The starting design is a 64-residue minibinder with this sequence: EEEEEEEEEGPNGQQVIRSPRGIKLRAILVDPNLPFDPHEDGLTEEQIELIKKVFLKALKKLRQ

Its target is spermidine N(1)-acetyltransferase from the Terrabacteria group: MTAESDATHWAIEFAGRFIGTARLHSIIPADRRARYAIGILDRDAIGLGLGTEVTLAILRHGFQTLNLHRIDLRVLAYNDRAIRCYLRCGFVEEGRERDAALVGGHWYDDVMMSILEHEWSPRTPR

The binder's third strand pairs with the target strand spanning His9 to Glu13, setting binder Ile23 and Leu25 against a hydrophobic patch. A long loop reaches target Arg23, and the binder's helix covers target Phe18. All structures and binding effects here are computed predictions, not experimental findings.

Each variant is built on the template, the best design so far. Residues belong to the binder unless marked as the target's.

## Variant 1

Could Leu25→Ile/Asp37→Asn/Leu56→Phe weaken the interaction?

Prediction: Yes, probably severely. In the template, Leu25 nestles among target Trp10, Ile12, Val54 and Ile58, Asp37 pairs with target Arg23, and Leu56 meets target Phe18. The variant cannot be placed reliably, so contacts cannot explain the loss.

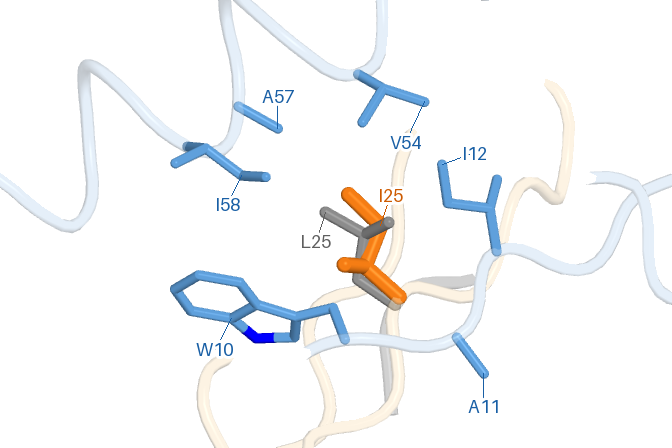
Leu25→Ile near target Trp10, Ile12, Val54 and Ile58, with the old side chain gray, the new one orange and target residues blue. These views use one predicted model apiece and draw its polar contacts as dashes; the discussion ignores those that don't recur across predictions.

## Variant 2

Claim: Glu5→Ser/Lys24→Leu/Pro38→Phe/Ile51→Leu and the template bind about equally. True or false?

Prediction: False; the variant should bind better, and becomes the template. The mutated positions change their contacts little, leaving the cause unclear. Elsewhere, His39 gains packing against target Leu76 and Ala101 while leaving target Thr21.

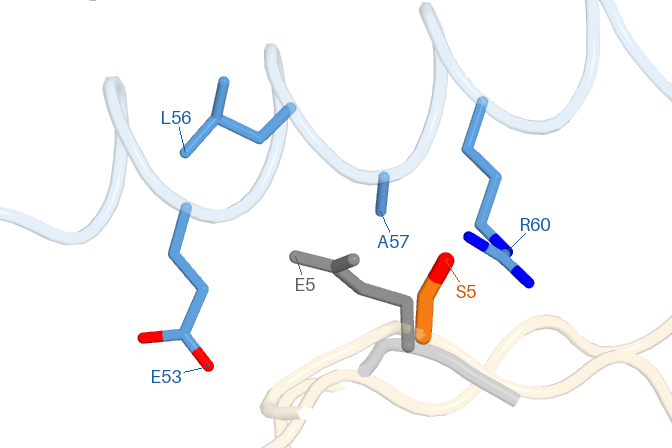
Glu5→Ser near target Ala57 and Arg60.

## Variant 3

In the model, does Leu24→Asn/Leu25→Gly/Leu43→Met tighten or loosen the complex?

Prediction: It loosens it greatly. Glycine has no side chain to fill Leu25's hydrophobic site, and the strand pairing slips, with position 24 bonding to target Ala15 instead of Glu13. Leu25 may help hold the strands in register, though it is not tested alone.

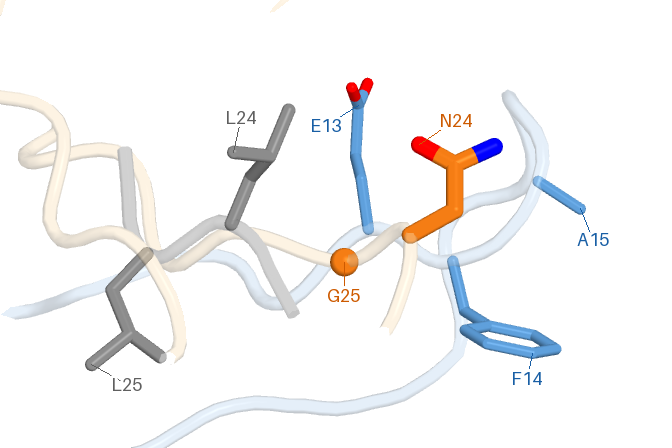
Leu24→Asn/Leu25→Gly near target Glu13, Phe14 and Ala15, with the old binder overlaid on the new pose.

## Variant 4

Is binding enhanced by Phe38→Asp/Leu43→Tyr?

Prediction: Yes, modelled binding improves, and both mutations are kept. Phe38 only grazes target Arg23, whereas Asp38 forms salt bridges with target Arg23 and Arg74 and a hydrogen bond to target His25. A carboxylate plausibly suits this basic patch. Tyr43 may also contribute, settling against target Leu41, which leucine scarcely reaches.

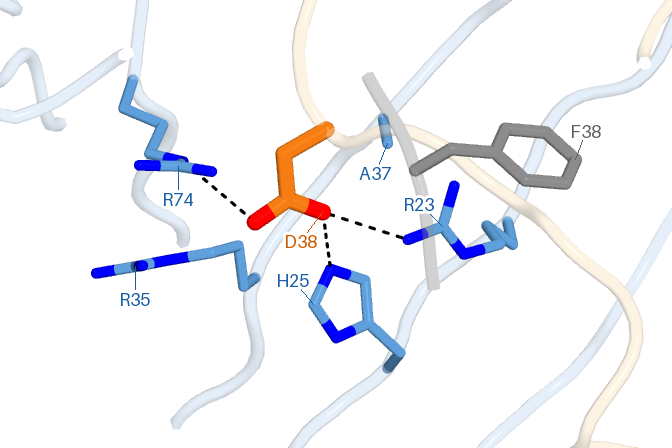
Phe38→Asp near target Arg23, His25 and Arg74, with the old binder overlaid on the new pose.

## Variant 5

Is it true, as my colleague thinks, that Glu4→Met/Asp38→Pro/Glu40→Ser binds more poorly than the template?

Prediction: Yes, the model agrees. Each mutation removes an acid that pairs with arginine: Glu4 with target Arg60, Asp38 with target Arg23 and Arg74, and Glu40 with target Arg81. Lost charge complementarity is the likely cost.

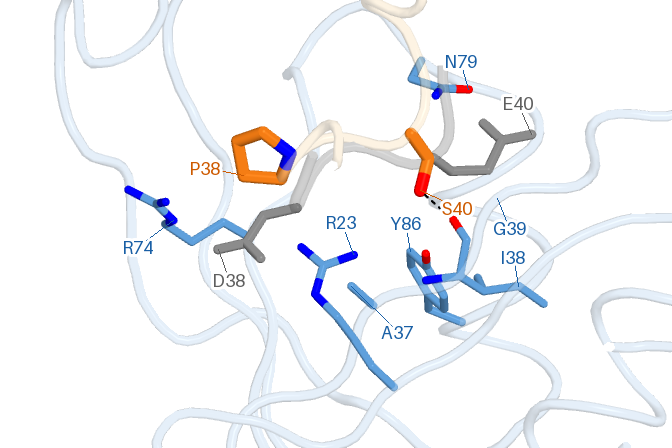
Asp38→Pro/Glu40→Ser near target Arg23, Arg74 and Asn79.

## Variant 6

I'm deciding whether to order Ile23→Leu/Leu24→Gly. Does it bind better or worse than the template?

Prediction: Far worse, by the calculation. Leu23 still meets target Phe14 and Val54 but trades target Leu50 for Ile12, and the turn at residues 19 to 21 loses contacts with target Glu53. Gly24 keeps its backbone bond to target Glu13, although its flexibility may destabilize the strand.

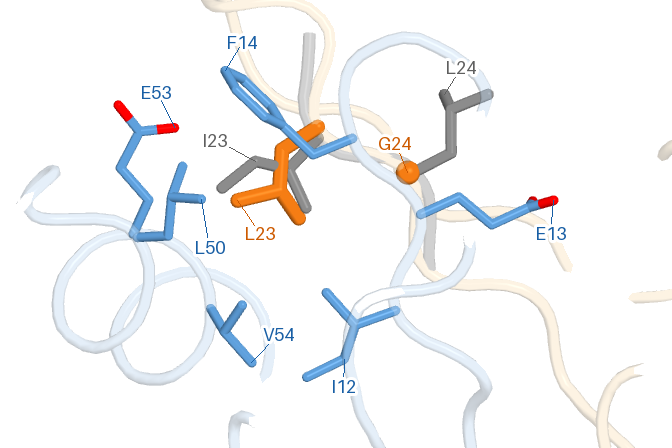
Ile23→Leu/Leu24→Gly near target Glu13, Phe14, Leu50 and Val54.

## Variant 7

Could Leu25→Arg/Asp38→Val/Arg63→Lys weaken the interaction?

Prediction: Yes, it likely weakens it sharply. No dependable pose emerges, so any explanation rests on the template. Arginine would bring a charge into Leu25's hydrophobic site, and valine cannot make Asp38's salt bridges. Lysine retains the charge that Arg63 offers target Glu13.

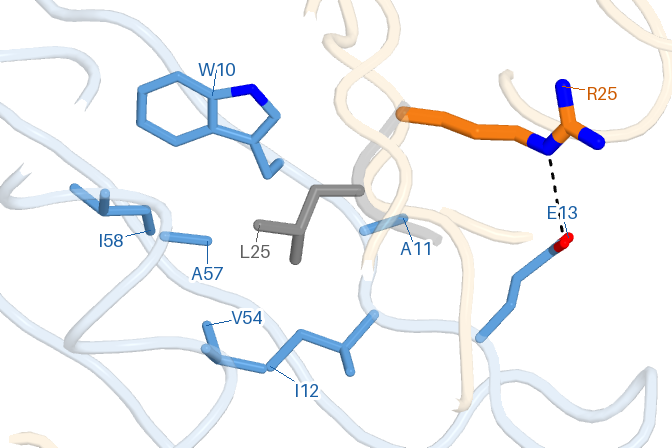
Leu25→Arg near target Trp10, Ile12, Val54 and Ile58.

## Variant 8

Claim: Glu7→Phe/Arg21→Leu/Ala27→Gly binds about as well as the template. True or false?

Prediction: False; it is expected to bind far worse. Phe7 lacks Glu7's hydrogen bonds to target His61 and Thr65. Leu21 gives up a salt bridge with target Glu53 and hydrogen bonds to the target backbone at Leu48 and Gly49. These polar losses probably matter more than position 27, which makes little contact either way.

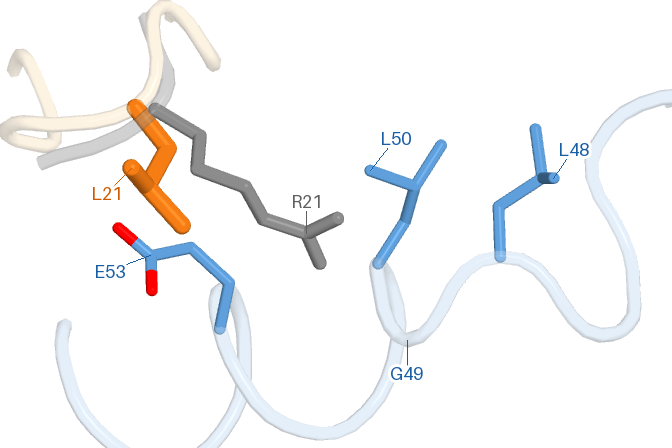
Arg21→Leu near target Leu48, Gly49 and Glu53.

## Variant 9

In the model, does Gln15→Pro/Ala27→Gly/Ile48→Lys tighten or loosen the complex?

Prediction: It tightens it, giving a new template. Gln15 hydrogen-bonds to target Trp10 and His61; proline instead lies against both rings and target Thr8, with a backbone bond to that tryptophan. This fit may outweigh Lys48's reduced contact with target Leu41. Gly27, shared with variant 8, is evidently tolerable here.

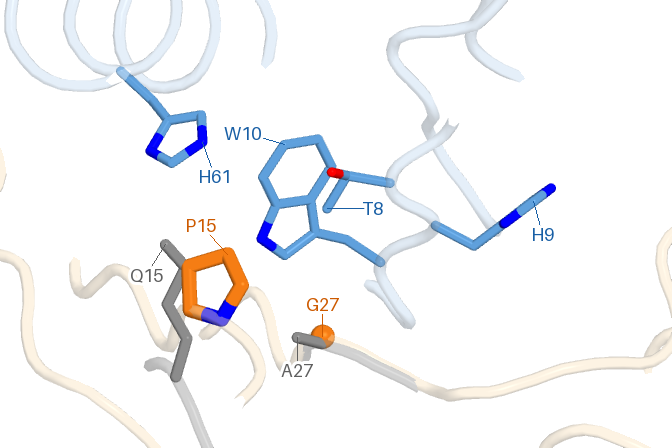
Gln15→Pro/Ala27→Gly near target Thr8, Trp10 and His61.

## Variant 10

Is binding enhanced by Gly27→Phe/Glu40→Phe/Asp41→Ile/Leu59→Trp?

Prediction: No, computed binding is greatly diminished. Phe27 takes up target Thr8, Trp10 and His61, perhaps crowding Pro15, and the binder shifts. Positions 40 and 41 lose their hydrogen bonds to target Asn79, and Trp59 fails to keep leucine's contacts with target Ala11, Glu13 and Phe18.

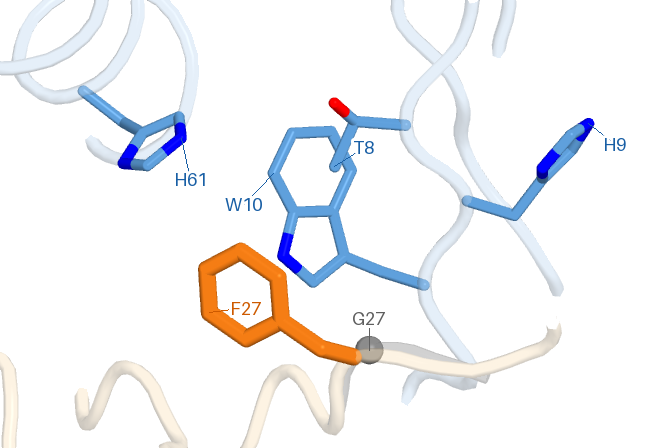
Gly27→Phe near target Thr8, Trp10 and His61.

## Variant 11

My colleague expects Ser5→Glu/His39→Arg/Phe55→Tyr to bind more poorly than the template. Do you agree?

Prediction: Yes, much more poorly in the model. Glu5 and Arg39 gain salt bridges to target Arg60 and Asp110 respectively, but Arg39 also sits close to target Arg74, where like charges may repel. Tyr55 keeps phenylalanine's partners, though its hydroxyl could be costly to bury.

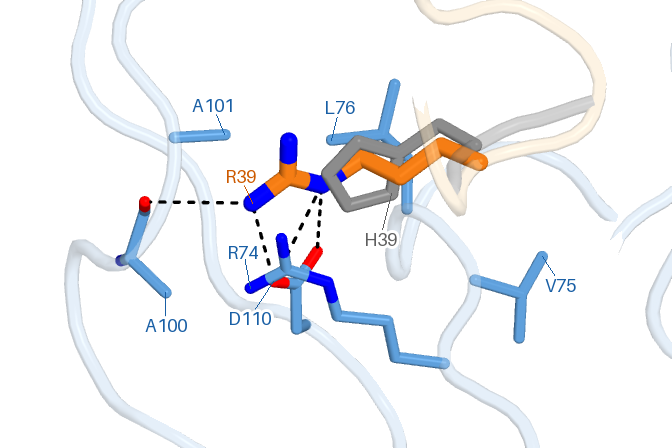
His39→Arg near target Arg74, Leu76 and Asp110.

## Variant 12

Before I order Glu7→Tyr/Ser19→Met/Arg63→Ile, does it bind better or worse than the template?

Prediction: Worse; expected binding drops. Tyr7 stays against target His61 and Thr65 without hydrogen bonds, Met19 exchanges a hydrogen bond to target Glu53 for wider packing, and Ile63 loses the salt bridge to target Glu13. The added nonpolar contact seems not to repay these losses.

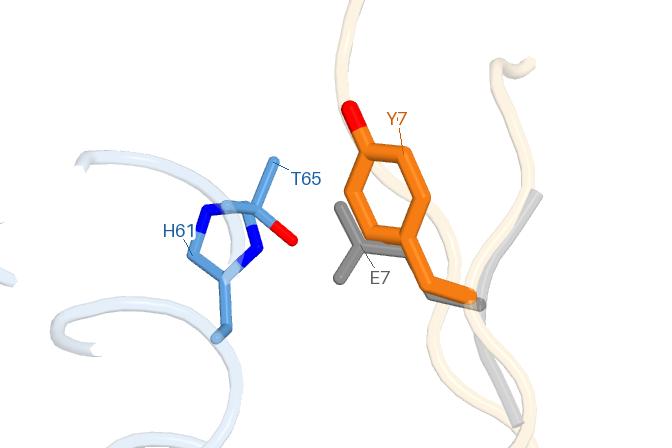
Glu7→Tyr near target His61 and Thr65.

## Variant 13

Could Glu40→Val/Lys52→Phe/Phe55→Met weaken the interaction?

Prediction: Yes, probably by a wide margin. Val40 loses the hydrogen bond to target Asn79, while positions 52 and 55 keep their partners, including target Phe18. Methionine may fill the site less well than a ring, but the contacts only partly explain so large a drop.

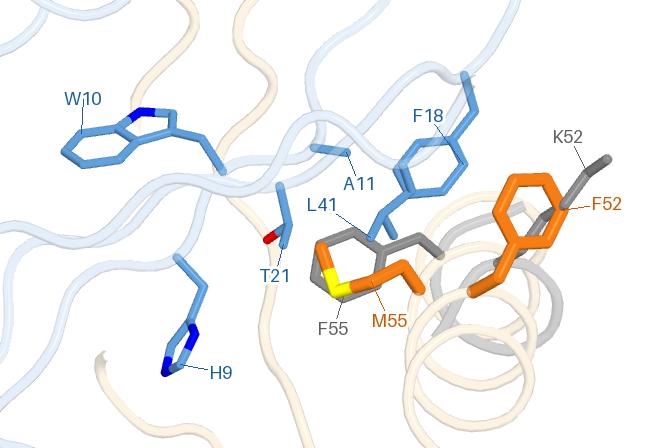
Lys52→Phe/Phe55→Met near target Ala11, Phe18 and Thr21.

## Variant 14

Claim: Ile28→Val/Asp37→Ser/Leu59→Ile and the template bind about equally. True or false?

Prediction: False; modelled binding improves, and these mutations carry forward. Val28 keeps its backbone bond to target His9 and adds packing there. Ser37 and Ile59 preserve the old contacts, so the source of the gain is uncertain.

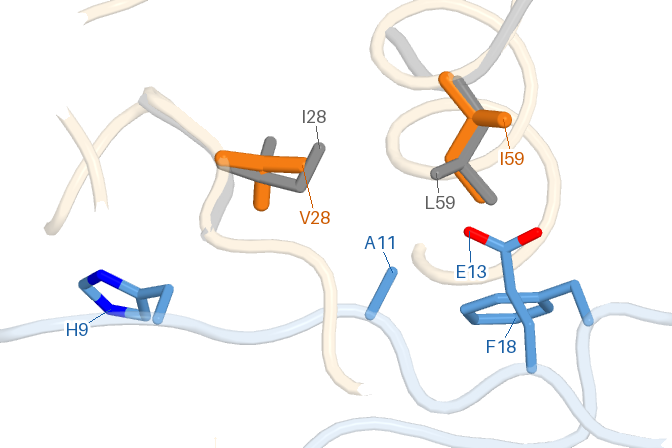
Ile28→Val/Leu59→Ile near target His9, Ala11, Glu13 and Phe18.

## Variant 15

In the model, does Pro15→Asp/Leu25→Ile tighten or loosen the complex?

Prediction: It loosens it. Asp15 loses proline's hold on target Thr8 and Trp10 and only brushes target His61. Ile25 keeps target Trp10 and Val54 but misses target Ile12 and Ile58, suggesting that shape matters here as well as hydrophobicity.

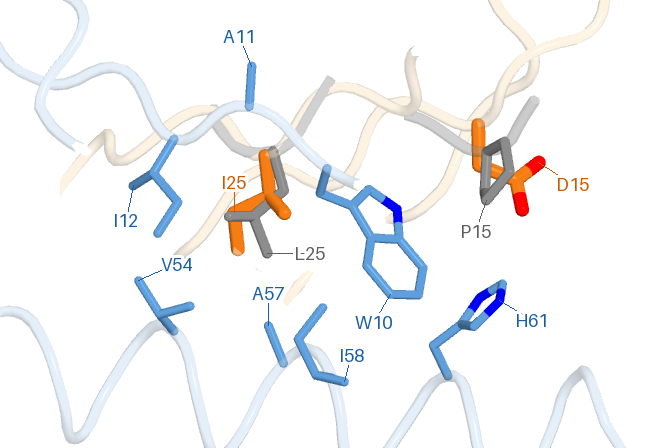
Pro15→Asp/Leu25→Ile near target Trp10, Ile12, Ile58 and His61.

## Variant 16

Is binding enhanced by Glu2→Lys/Glu45→Tyr/Leu56→Lys?

Prediction: No, it should be essentially unaltered, and the template stays. Positions 2 and 45 have little or no target contact before or after. Lys56 still rests on target Phe18, presumably through the hydrocarbon part of its side chain.

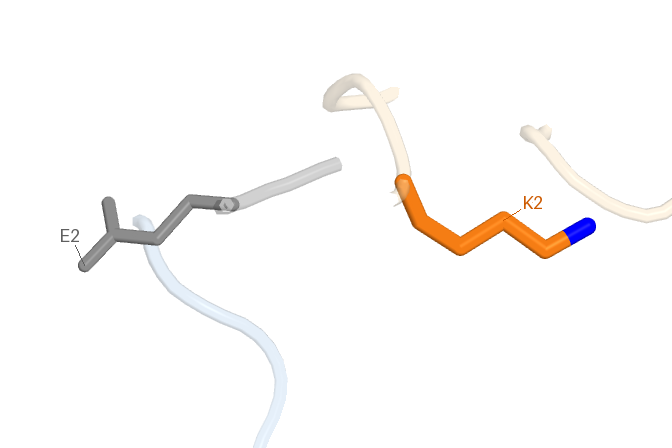
Glu2→Lys, with the old binder overlaid on the new pose and no target residue near enough to draw.

## What does this target want from a binder?

The best design is variant 14, which also carries the mutations of variants 2, 4 and 9 and is predicted to bind far better than the start.

Its sequence: EEEESEEEEGPNGQPVIRSPRGILLRGVLVDPNLPFSDHEDGYTEEQKELLKKVFLKAIKKLRQ

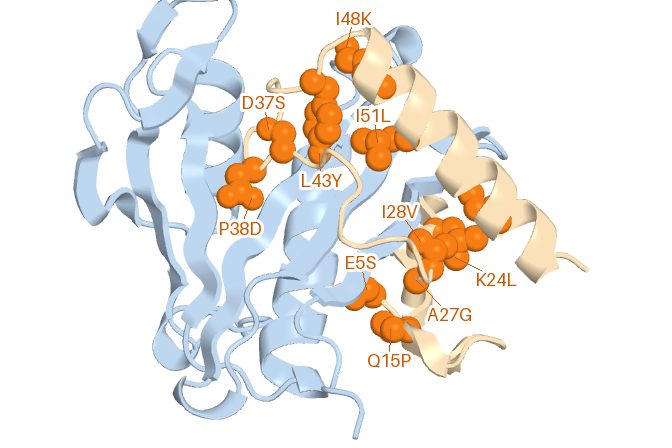
The final complex, with the target pale blue, the binder pale orange and side chains that differ from the start as orange spheres.

The predictions favor a paired strand anchored by Ile23 and Leu25, with Pro15 against target Trp10 and a small residue at 27. In the loop, they favor acids at 38 and 40 facing target arginines, histidine at 39, and Tyr43 against target Leu41. On the helix, Phe55 and an aliphatic residue at 59 cover target Ala11 and Phe18. Polar partners complete the interface: Glu7 for target His61 and Thr65, Ser19 and Arg21 for target Glu53, and Arg63 for target Glu13.

They disfavor replacing Leu25, glycine at 24, bulky rings at 27 and 59, a positive charge beside target Arg74, and trading polar partners for hydrophobic bulk. Every variant combines mutations, so each of these preferences remains an inference.